# Mutating a minibinder against a DUF4926 domain-containing protein

The target is a DUF4926 domain-containing protein from Cyanophyceae.

Target sequence: MNETIKLLDVVALTEDLPEVNLYRGQVGTIVEILAGGKAFEVEFCDPSGRTYESLGLQPEQFIVLYFAPVSRAYSSFQVNEPR

Starting binder sequence: SAEFRALIEELERLLAELQELLGEEDERAVAVRPQFELLEQYIDEDVSAESIMFARIVVNFAKRNIAKKKAQQ

Here is the predicted structure of the unmutated complex.
């Protein structure tokens, strides 16, 4: 369901786009809403945050990921230690 | 980390400027605010590299939109 795709959503490609050297599973960020919400500009960045590709995609070409910051101490410990 | 804290502090300033230039109800300002609020919750934590990278992306998004608005003036 395409409930609410919004600016700054983190997304992953669901198909290969070899003409622009992008492949399924690559992660990008929504940076512009196009065509009244029917298409989206997706920006793909390297680890330093520098854009290496940006293009318009339709909702069928990606899935929205659930993204939240992760504390390293929390992810390695809390789940296995009942209090 | 110091890098993450610096990015969040910069983002706070950029959000205020974005809201002043575009209005608090502008879709770009509305998009940045919840990301700033989420990231700020981790400001004193040792966060993943992916979290730092995302903070940079949000900062750059805000900077670009501020620059676009100023170019229209």

All structures and changes in binding described here are computed predictions, not measurements.

## Step 1

How does Leu39→Arg/Asp46→Ala/Glu50→Gln/Phe54→Tyr compare with the starting design, the first incumbent?

Prediction: It probably does far worse. In the binder's loop, Ala46 loses both the salt bridge and the backbone hydrogen bond to target Arg72, and neighbouring bonds to target Val70 and Ser71 also go. On helix 3, Tyr54 keeps its packing and adds a hydrogen bond to target Leu8, while positions 39 and 50 remain marginal. The loosened loop may outweigh that gain.

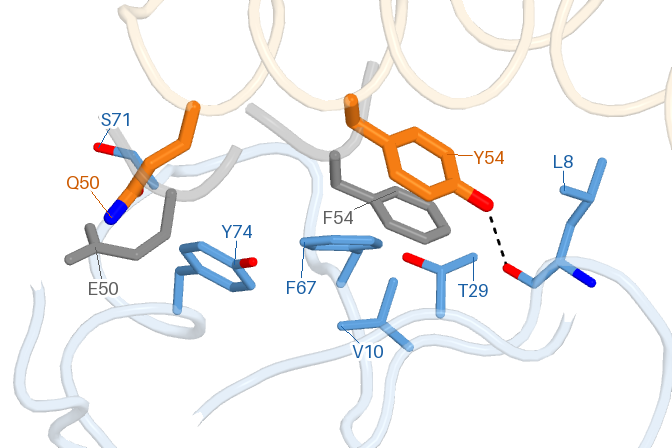
Phe54→Tyr/Glu50→Gln, with old side chains gray, new ones orange, and target residues including Leu8, Val10 and Phe67 blue. Throughout, dashed lines are the polar contacts of just the one model drawn; the description keeps to bonds found in a majority of the models.

## Step 2

Does Tyr42→Ala/Val58→Ala bind the target more tightly than the incumbent?

Prediction: No, binding is expected to weaken. On helix 2, Tyr42 rests against target Pro69, whereas alanine meets target Val70 instead. Ala58 on helix 3 loses a faint contact with target Leu8. The binder's loop again sheds hydrogen bonds, suggesting that the larger side chains help position it.

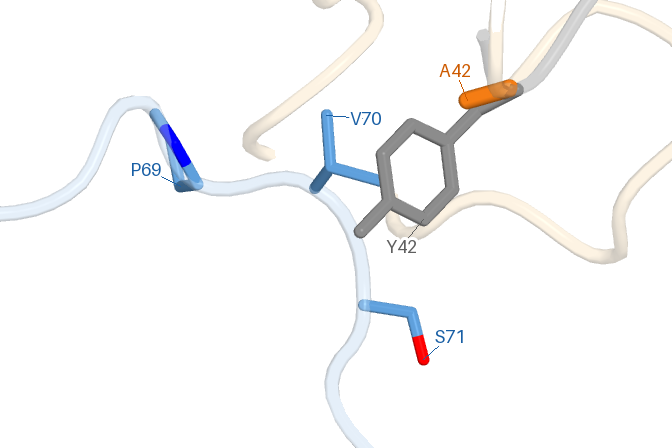
Tyr42→Ala beside target Pro69, Val70 and Ser71.

## Step 3

Which way does binding move with Glu27→Gly/Ala31→Ile/Glu50→Asp/Met53→Tyr?

Prediction: Sharply downward in the model. Gly27 leaves target Leu7, although Ile31 reaches target Leu7 and Leu8, Asp50 meets target Phe67, and Tyr53 stays on target Pro47. The binder shifts, losing contacts made by its Gln35, Tyr42 and Glu45. A flexible glycine and a bulkier residue 31 may change how helix 2 sits.

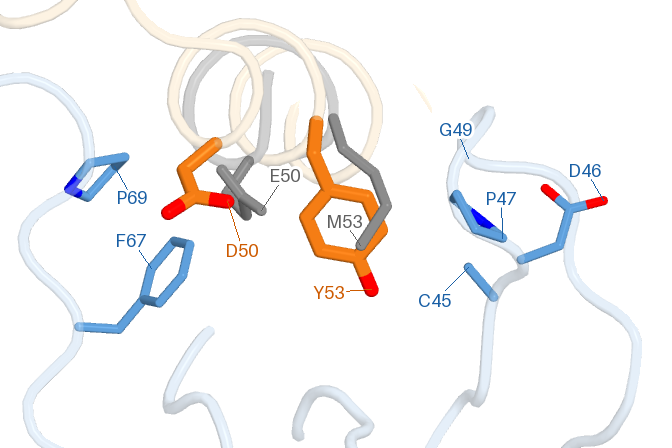
Met53→Tyr/Glu50→Asp near target Pro47 and Phe67.

## Step 4

How does Glu27→Met/Ala31→Phe/Glu45→Val/Met53→Phe fare against the incumbent?

Prediction: It probably falls far short. In the incumbent, Glu27 and Ala31 lie against target Leu7, loop residue Glu45 bonds to target Ser71, and Met53 covers target Pro47. The more hydrophobic variant cannot be placed reliably on the target, so its contacts offer no explanation.

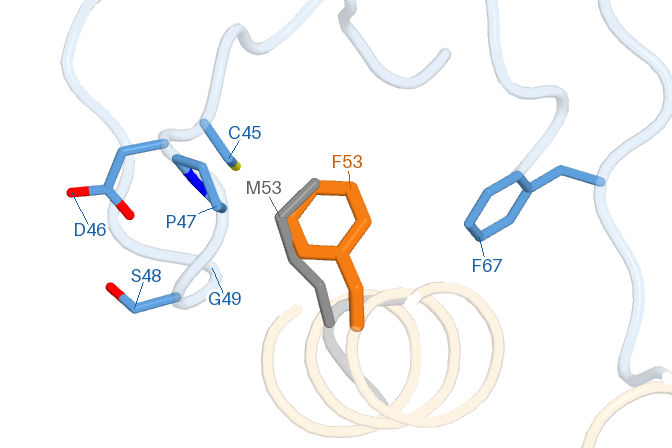
Met53→Phe with target Cys45, Asp46 and Pro47.

## Step 5

Is binding tighter with Gln35→Ser/Glu45→Gly?

Prediction: No, modelled binding is weaker. On helix 2, the short Ser35 only grazes target Leu8, where glutamine sits snugly. Gly45 gives up the hydrogen bond to target Ser71, and the loop's backbone bonds to target Val70 and Arg72 disappear too. Shorter reach and a floppier loop could both contribute.

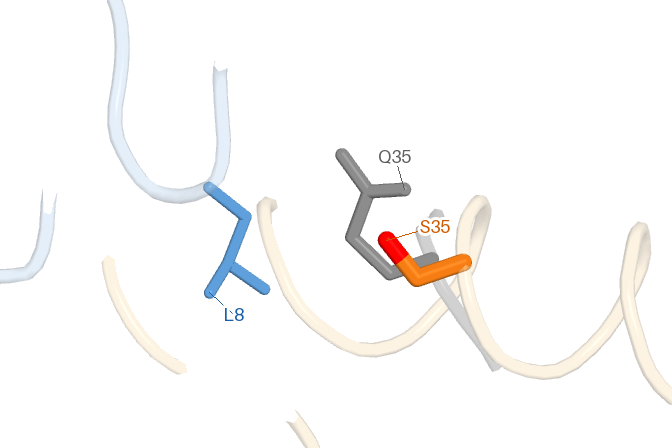
Gln35→Ser next to target Leu8.

## Step 6

In what direction does Glu27→Val/Leu39→Met/Asn60→Asp/Arg64→Tyr take binding?

Prediction: Computed binding drops steeply. The incumbent's Arg64, on helix 3, forms a salt bridge with target Glu43 and its Glu27 contacts target Leu7, while Leu39 and Asn60 are peripheral. The variant has no dependable placement, but removing a positive charge and adding a negative one near an acidic target residue is a plausible cost.

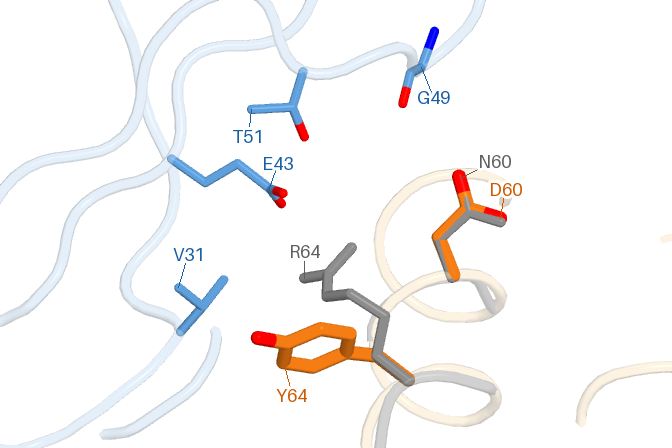
Arg64→Tyr/Asn60→Asp, laid onto the incumbent's pose, near target Glu43 and Gly49.

## Step 7

How does Arg28→Met/Arg64→Glu affect the binder relative to the incumbent?

Prediction: It probably underperforms by a wide margin. Met28 on helix 2 makes fuller contact with target Leu7, but Glu64 replaces the salt bridge with a negative charge close to target Glu43. Binder Met53 also slips off target Pro47. Charge repulsion is the likeliest cause, though it is not tested alone.

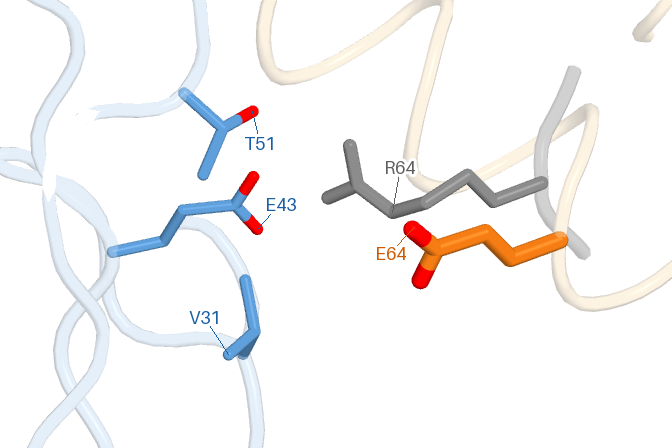
Arg64→Glu with target Val31, Glu43 and Thr51.

## Step 8

Does Leu39→Met/Glu45→Thr/Phe61→Gln/Arg64→Tyr hold the target more tightly?

Prediction: No, expected binding is much weaker, and the variant's position on the target is uncertain. In the incumbent, Phe61 on helix 3 covers target Leu7, Leu8 and Val31, a greasy patch that polar glutamine should suit poorly. The side chains that bond to target Glu43 and Ser71 are replaced too, so the blame cannot be divided.

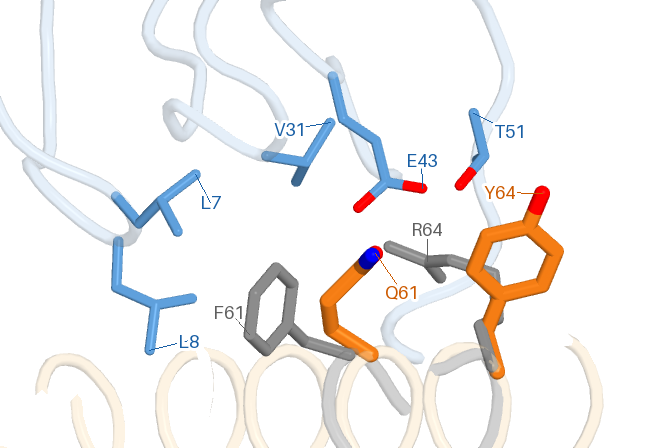
Phe61→Gln/Arg64→Tyr, laid onto the incumbent's pose, with target Leu7, Leu8, Val31 and Glu43.

## Step 9

Which way does Glu27→Met/Asp46→Glu/Met53→Leu/Phe54→Leu shift binding?

Prediction: Downward, as computed. Met27 moves from target Leu7 to Ile33, and Glu46 keeps the backbone bond to target Arg72 without the salt bridge. Leu53 no longer covers target Pro47, while Leu54 retains target Phe67 but loses Val10. The leucines may lack the reach of methionine and phenylalanine.

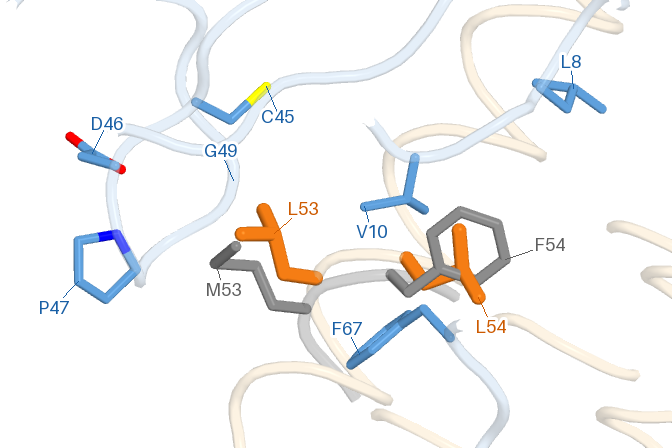
Met53→Leu/Phe54→Leu among target Val10, Pro47 and Phe67.

## Step 10

How does Ser51→Ala/Met53→Gln measure up to the incumbent?

Prediction: It probably does better, and both helix 3 mutations are carried forward. Gln53 preserves the packing against target Pro47 and adds hydrogen bonds to the backbone of target Cys45 and Asp46. Ala51 stays on target Pro69 but drops the bond to Val70, while binder Tyr42 gains one to the target's Pro69 backbone. Glutamine plausibly suits this site because it pairs methionine's length with an amide that can satisfy exposed backbone.

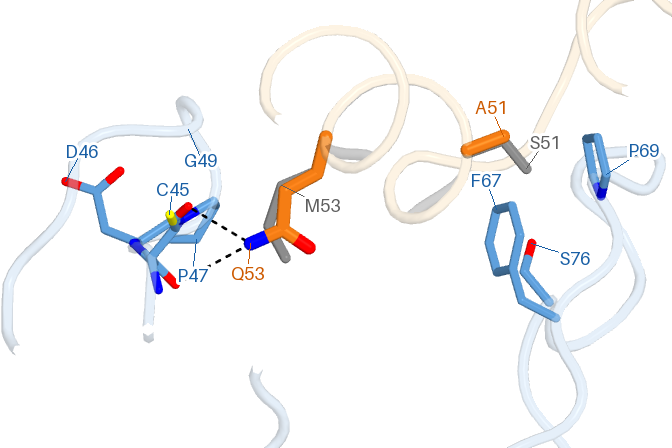
Met53→Gln/Ser51→Ala with target Cys45, Asp46, Pro47 and Pro69.

## Step 11

Does Ala29→Thr/Lys68→Arg bind more tightly than the incumbent?

Prediction: No, modelled binding is essentially unchanged, and the incumbent stays. Position 29 on helix 2 has no lasting target contact with either residue. Late in helix 3, Arg68 turns a glancing contact with target Glu32 into a salt bridge. An ion pair at the rim may be worth little because water competes for both charges.

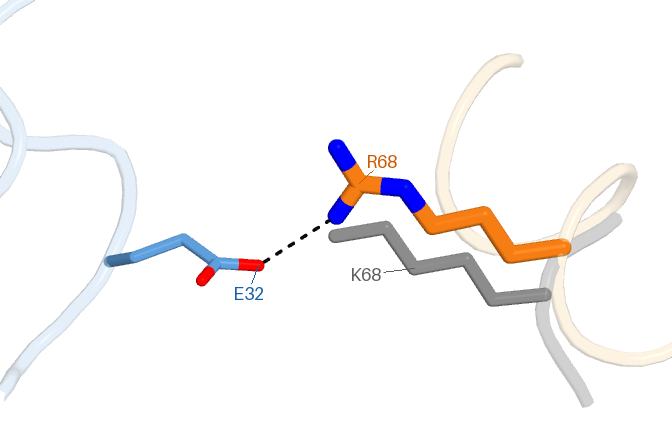
Lys68→Arg beside target Glu32.

## Step 12

In which direction does binding go with Phe4→Tyr/Pro34→Glu/Leu38→Tyr/Asp44→Asn?

Prediction: Upward in the model, and this variant becomes the incumbent. On helix 2, Tyr38 keeps leucine's contact with target Pro69 and adds hydrogen bonds to target Tyr66 and the Phe67 backbone. Tyr4 on helix 1 and Glu34 on helix 2 only brush the target, and loop residue Asn44 stays clear. Binder Gln35 gains a bond to the target's Leu8 backbone, Arg28 settles on target Leu7, and the loop's backbone bonds move from target Val70 and Arg72 to Pro69 and Ser71. Tyr38 is the most visible gain, but removing a helical proline may help too, and no mutation is isolated.

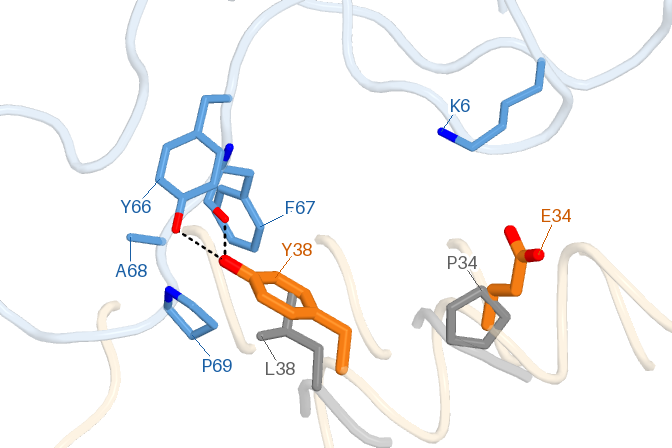
Leu38→Tyr/Pro34→Glu with target Lys6, Tyr66, Phe67 and Pro69.

## Step 13

How does Leu39→Met/Asn60→Met compare with the incumbent?

Prediction: It probably performs much worse. Leu39 on helix 2 and Asn60 on helix 3 merely skim target Pro69 and Gly49, respectively, and neither methionine keeps a steady contact. Binder Arg28 also leaves target Leu7. These small changes do not explain so large a decline.

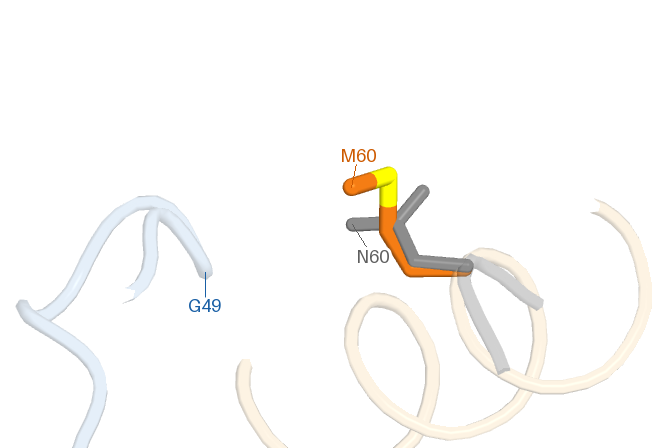
Asn60→Met near target Gly49.

## Step 14

Does Gln35→Tyr/Gln53→Ala tighten binding?

Prediction: No, computed binding is far weaker. Tyr35 reproduces glutamine's contacts with target Leu8, but Ala53 loses the bonds to target Cys45 and Asp46 and scarcely reaches Pro47. Binder Tyr38, Tyr42 and Ser48 also lose contacts around target Phe67 and Pro69. Truncating residue 53 looks costly, though the bulkier residue 35 may share responsibility.

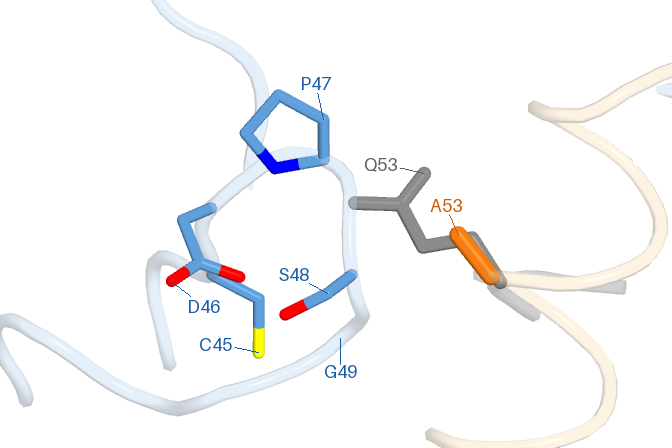
Gln53→Ala with target Cys45 through Gly49.

## Step 15

Which way does binding change with Ser48→Asn/Arg64→Leu?

Prediction: It is expected to decline. In the binder's loop, Asn48 keeps the bonds to target Pro69 and adds one to the backbone of target Ala68. Uncharged Leu64, however, loses the salt bridge to target Glu43, which seems to cost more than the loop gains.

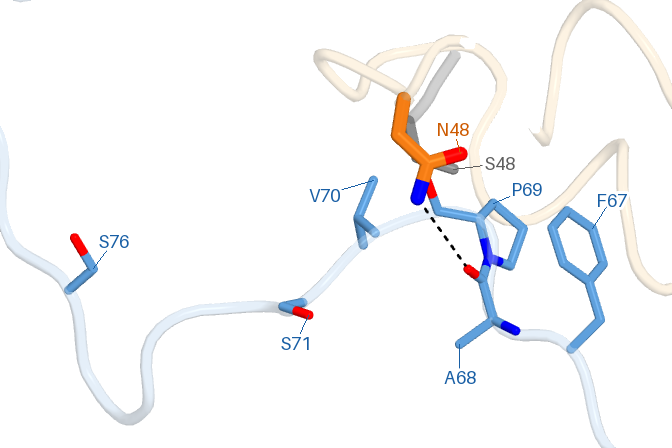
Ser48→Asn beside target Ala68, Pro69 and Val70.

## Step 16

How does Asp46→Ser/Glu50→Asp/Phe54→Leu/Arg64→Gln perform against the incumbent?

Prediction: It probably lags far behind. Ser46 loses the backbone bond to target Ser71, Leu54 again misses target Val10, and neutral Gln64 hardly meets target Glu43. Asp50 stays on target Phe67, but binder Gln53 and Arg56 lose bonds to target Cys45 and Pro47. Several separate losses likely add up.

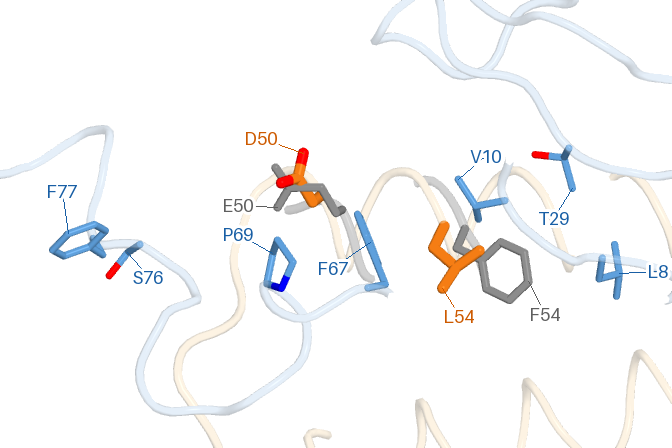
Phe54→Leu/Glu50→Asp near target Leu8, Val10 and Phe67.

## Step 17

Is Gln53→Tyr/Val58→Ala a tighter binder than the incumbent?

Prediction: No, it is modelled to bind more weakly. Tyr53 keeps the contacts with target Pro47 and Cys45 but lacks the bond to target Asp46, so it may be an incomplete substitute for the amide. Position 58 stays at the fringe of target Leu8, while binder Gln35 loses its hydrogen bond there.

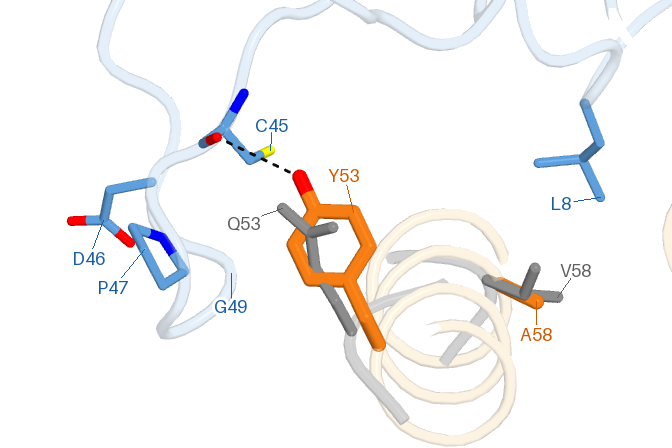
Gln53→Tyr/Val58→Ala with target Leu8, Cys45, Asp46 and Pro47.

## Step 18

In what direction does Glu27→Asp/Ala31→Glu/Tyr38→Arg/Ala51→Glu move binding?

Prediction: Downward in the model. Arg38 lies along target Phe67 and Pro69 without tyrosine's hydrogen bonds, and the shorter Asp27 nearly loses target Leu7. Glu31 meets target Lys6 and Leu7, and Glu51 stays on target Pro69, while binder Gln35 and Ser48 lose bonds to the target backbone. Missing hydrogen bonds and charges set against nonpolar surface may both matter.

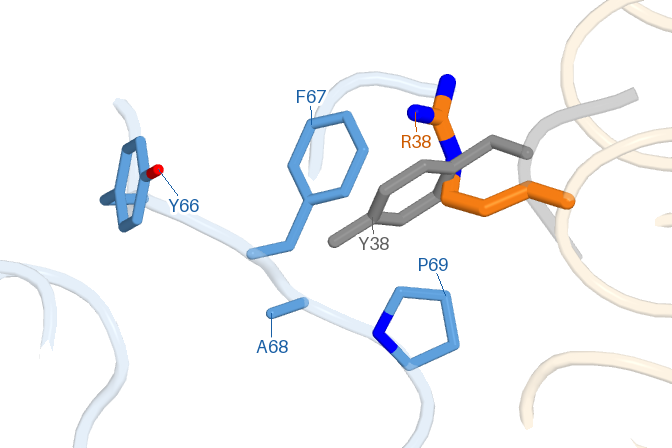
Tyr38→Arg beside target Tyr66, Phe67 and Pro69.

## What does this target want from a binder?

The best design is the step 12 variant, carrying Phe4→Tyr/Pro34→Glu/Leu38→Tyr/Asp44→Asn/Ser51→Ala/Met53→Gln. It is predicted to bind far better than the start, with a confidently modelled interface.

Final binder sequence: SAEYRALIEELERLLAELQELLGEEDERAVAVREQFEYLEQYINEDVSAEAIQFARIVVNFAKRNIAKKKAQQ

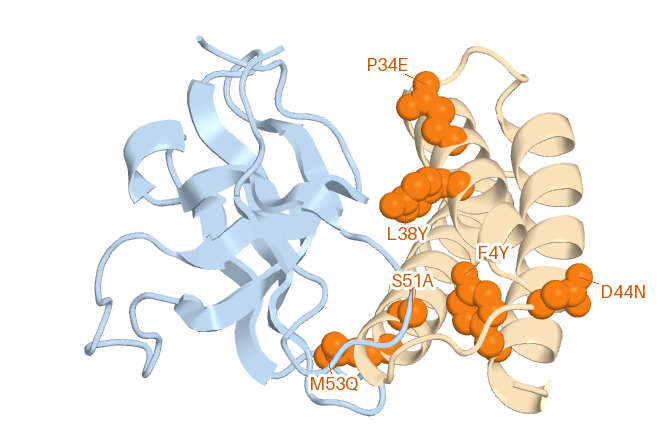
The final complex, with the target pale blue, the binder pale orange, and side chains that differ from the start as orange spheres.

The predictions favor a hydrophobic centre on helix 3: Phe54 on target Val10 and Phe67, Ile57 on target Thr29 and Cys45, and Phe61 on target Leu8 and Val31. Around it they favor side chains that both pack and hydrogen-bond: Gln35 at target Leu8, Tyr38 at target Tyr66, Phe67 and Pro69, and Gln53 and Arg56 around target Pro47. Small Ala31 and Ala51, aromatic Tyr42, a loop bonded to the target backbone through binder residues 46 and 48, and a positive Arg64 facing target Glu43 complete the interface.

They disfavor neutralizing or reversing the charge at 64, removing the rings at 38, 42, 54 or 61, replacing Gln53 with alanine or tyrosine, and loosening the loop. Extra hydrophobic bulk or a salt bridge at the rim brings no predicted gain by itself in these variants. Because every step combines mutations, each single-position preference remains an inference.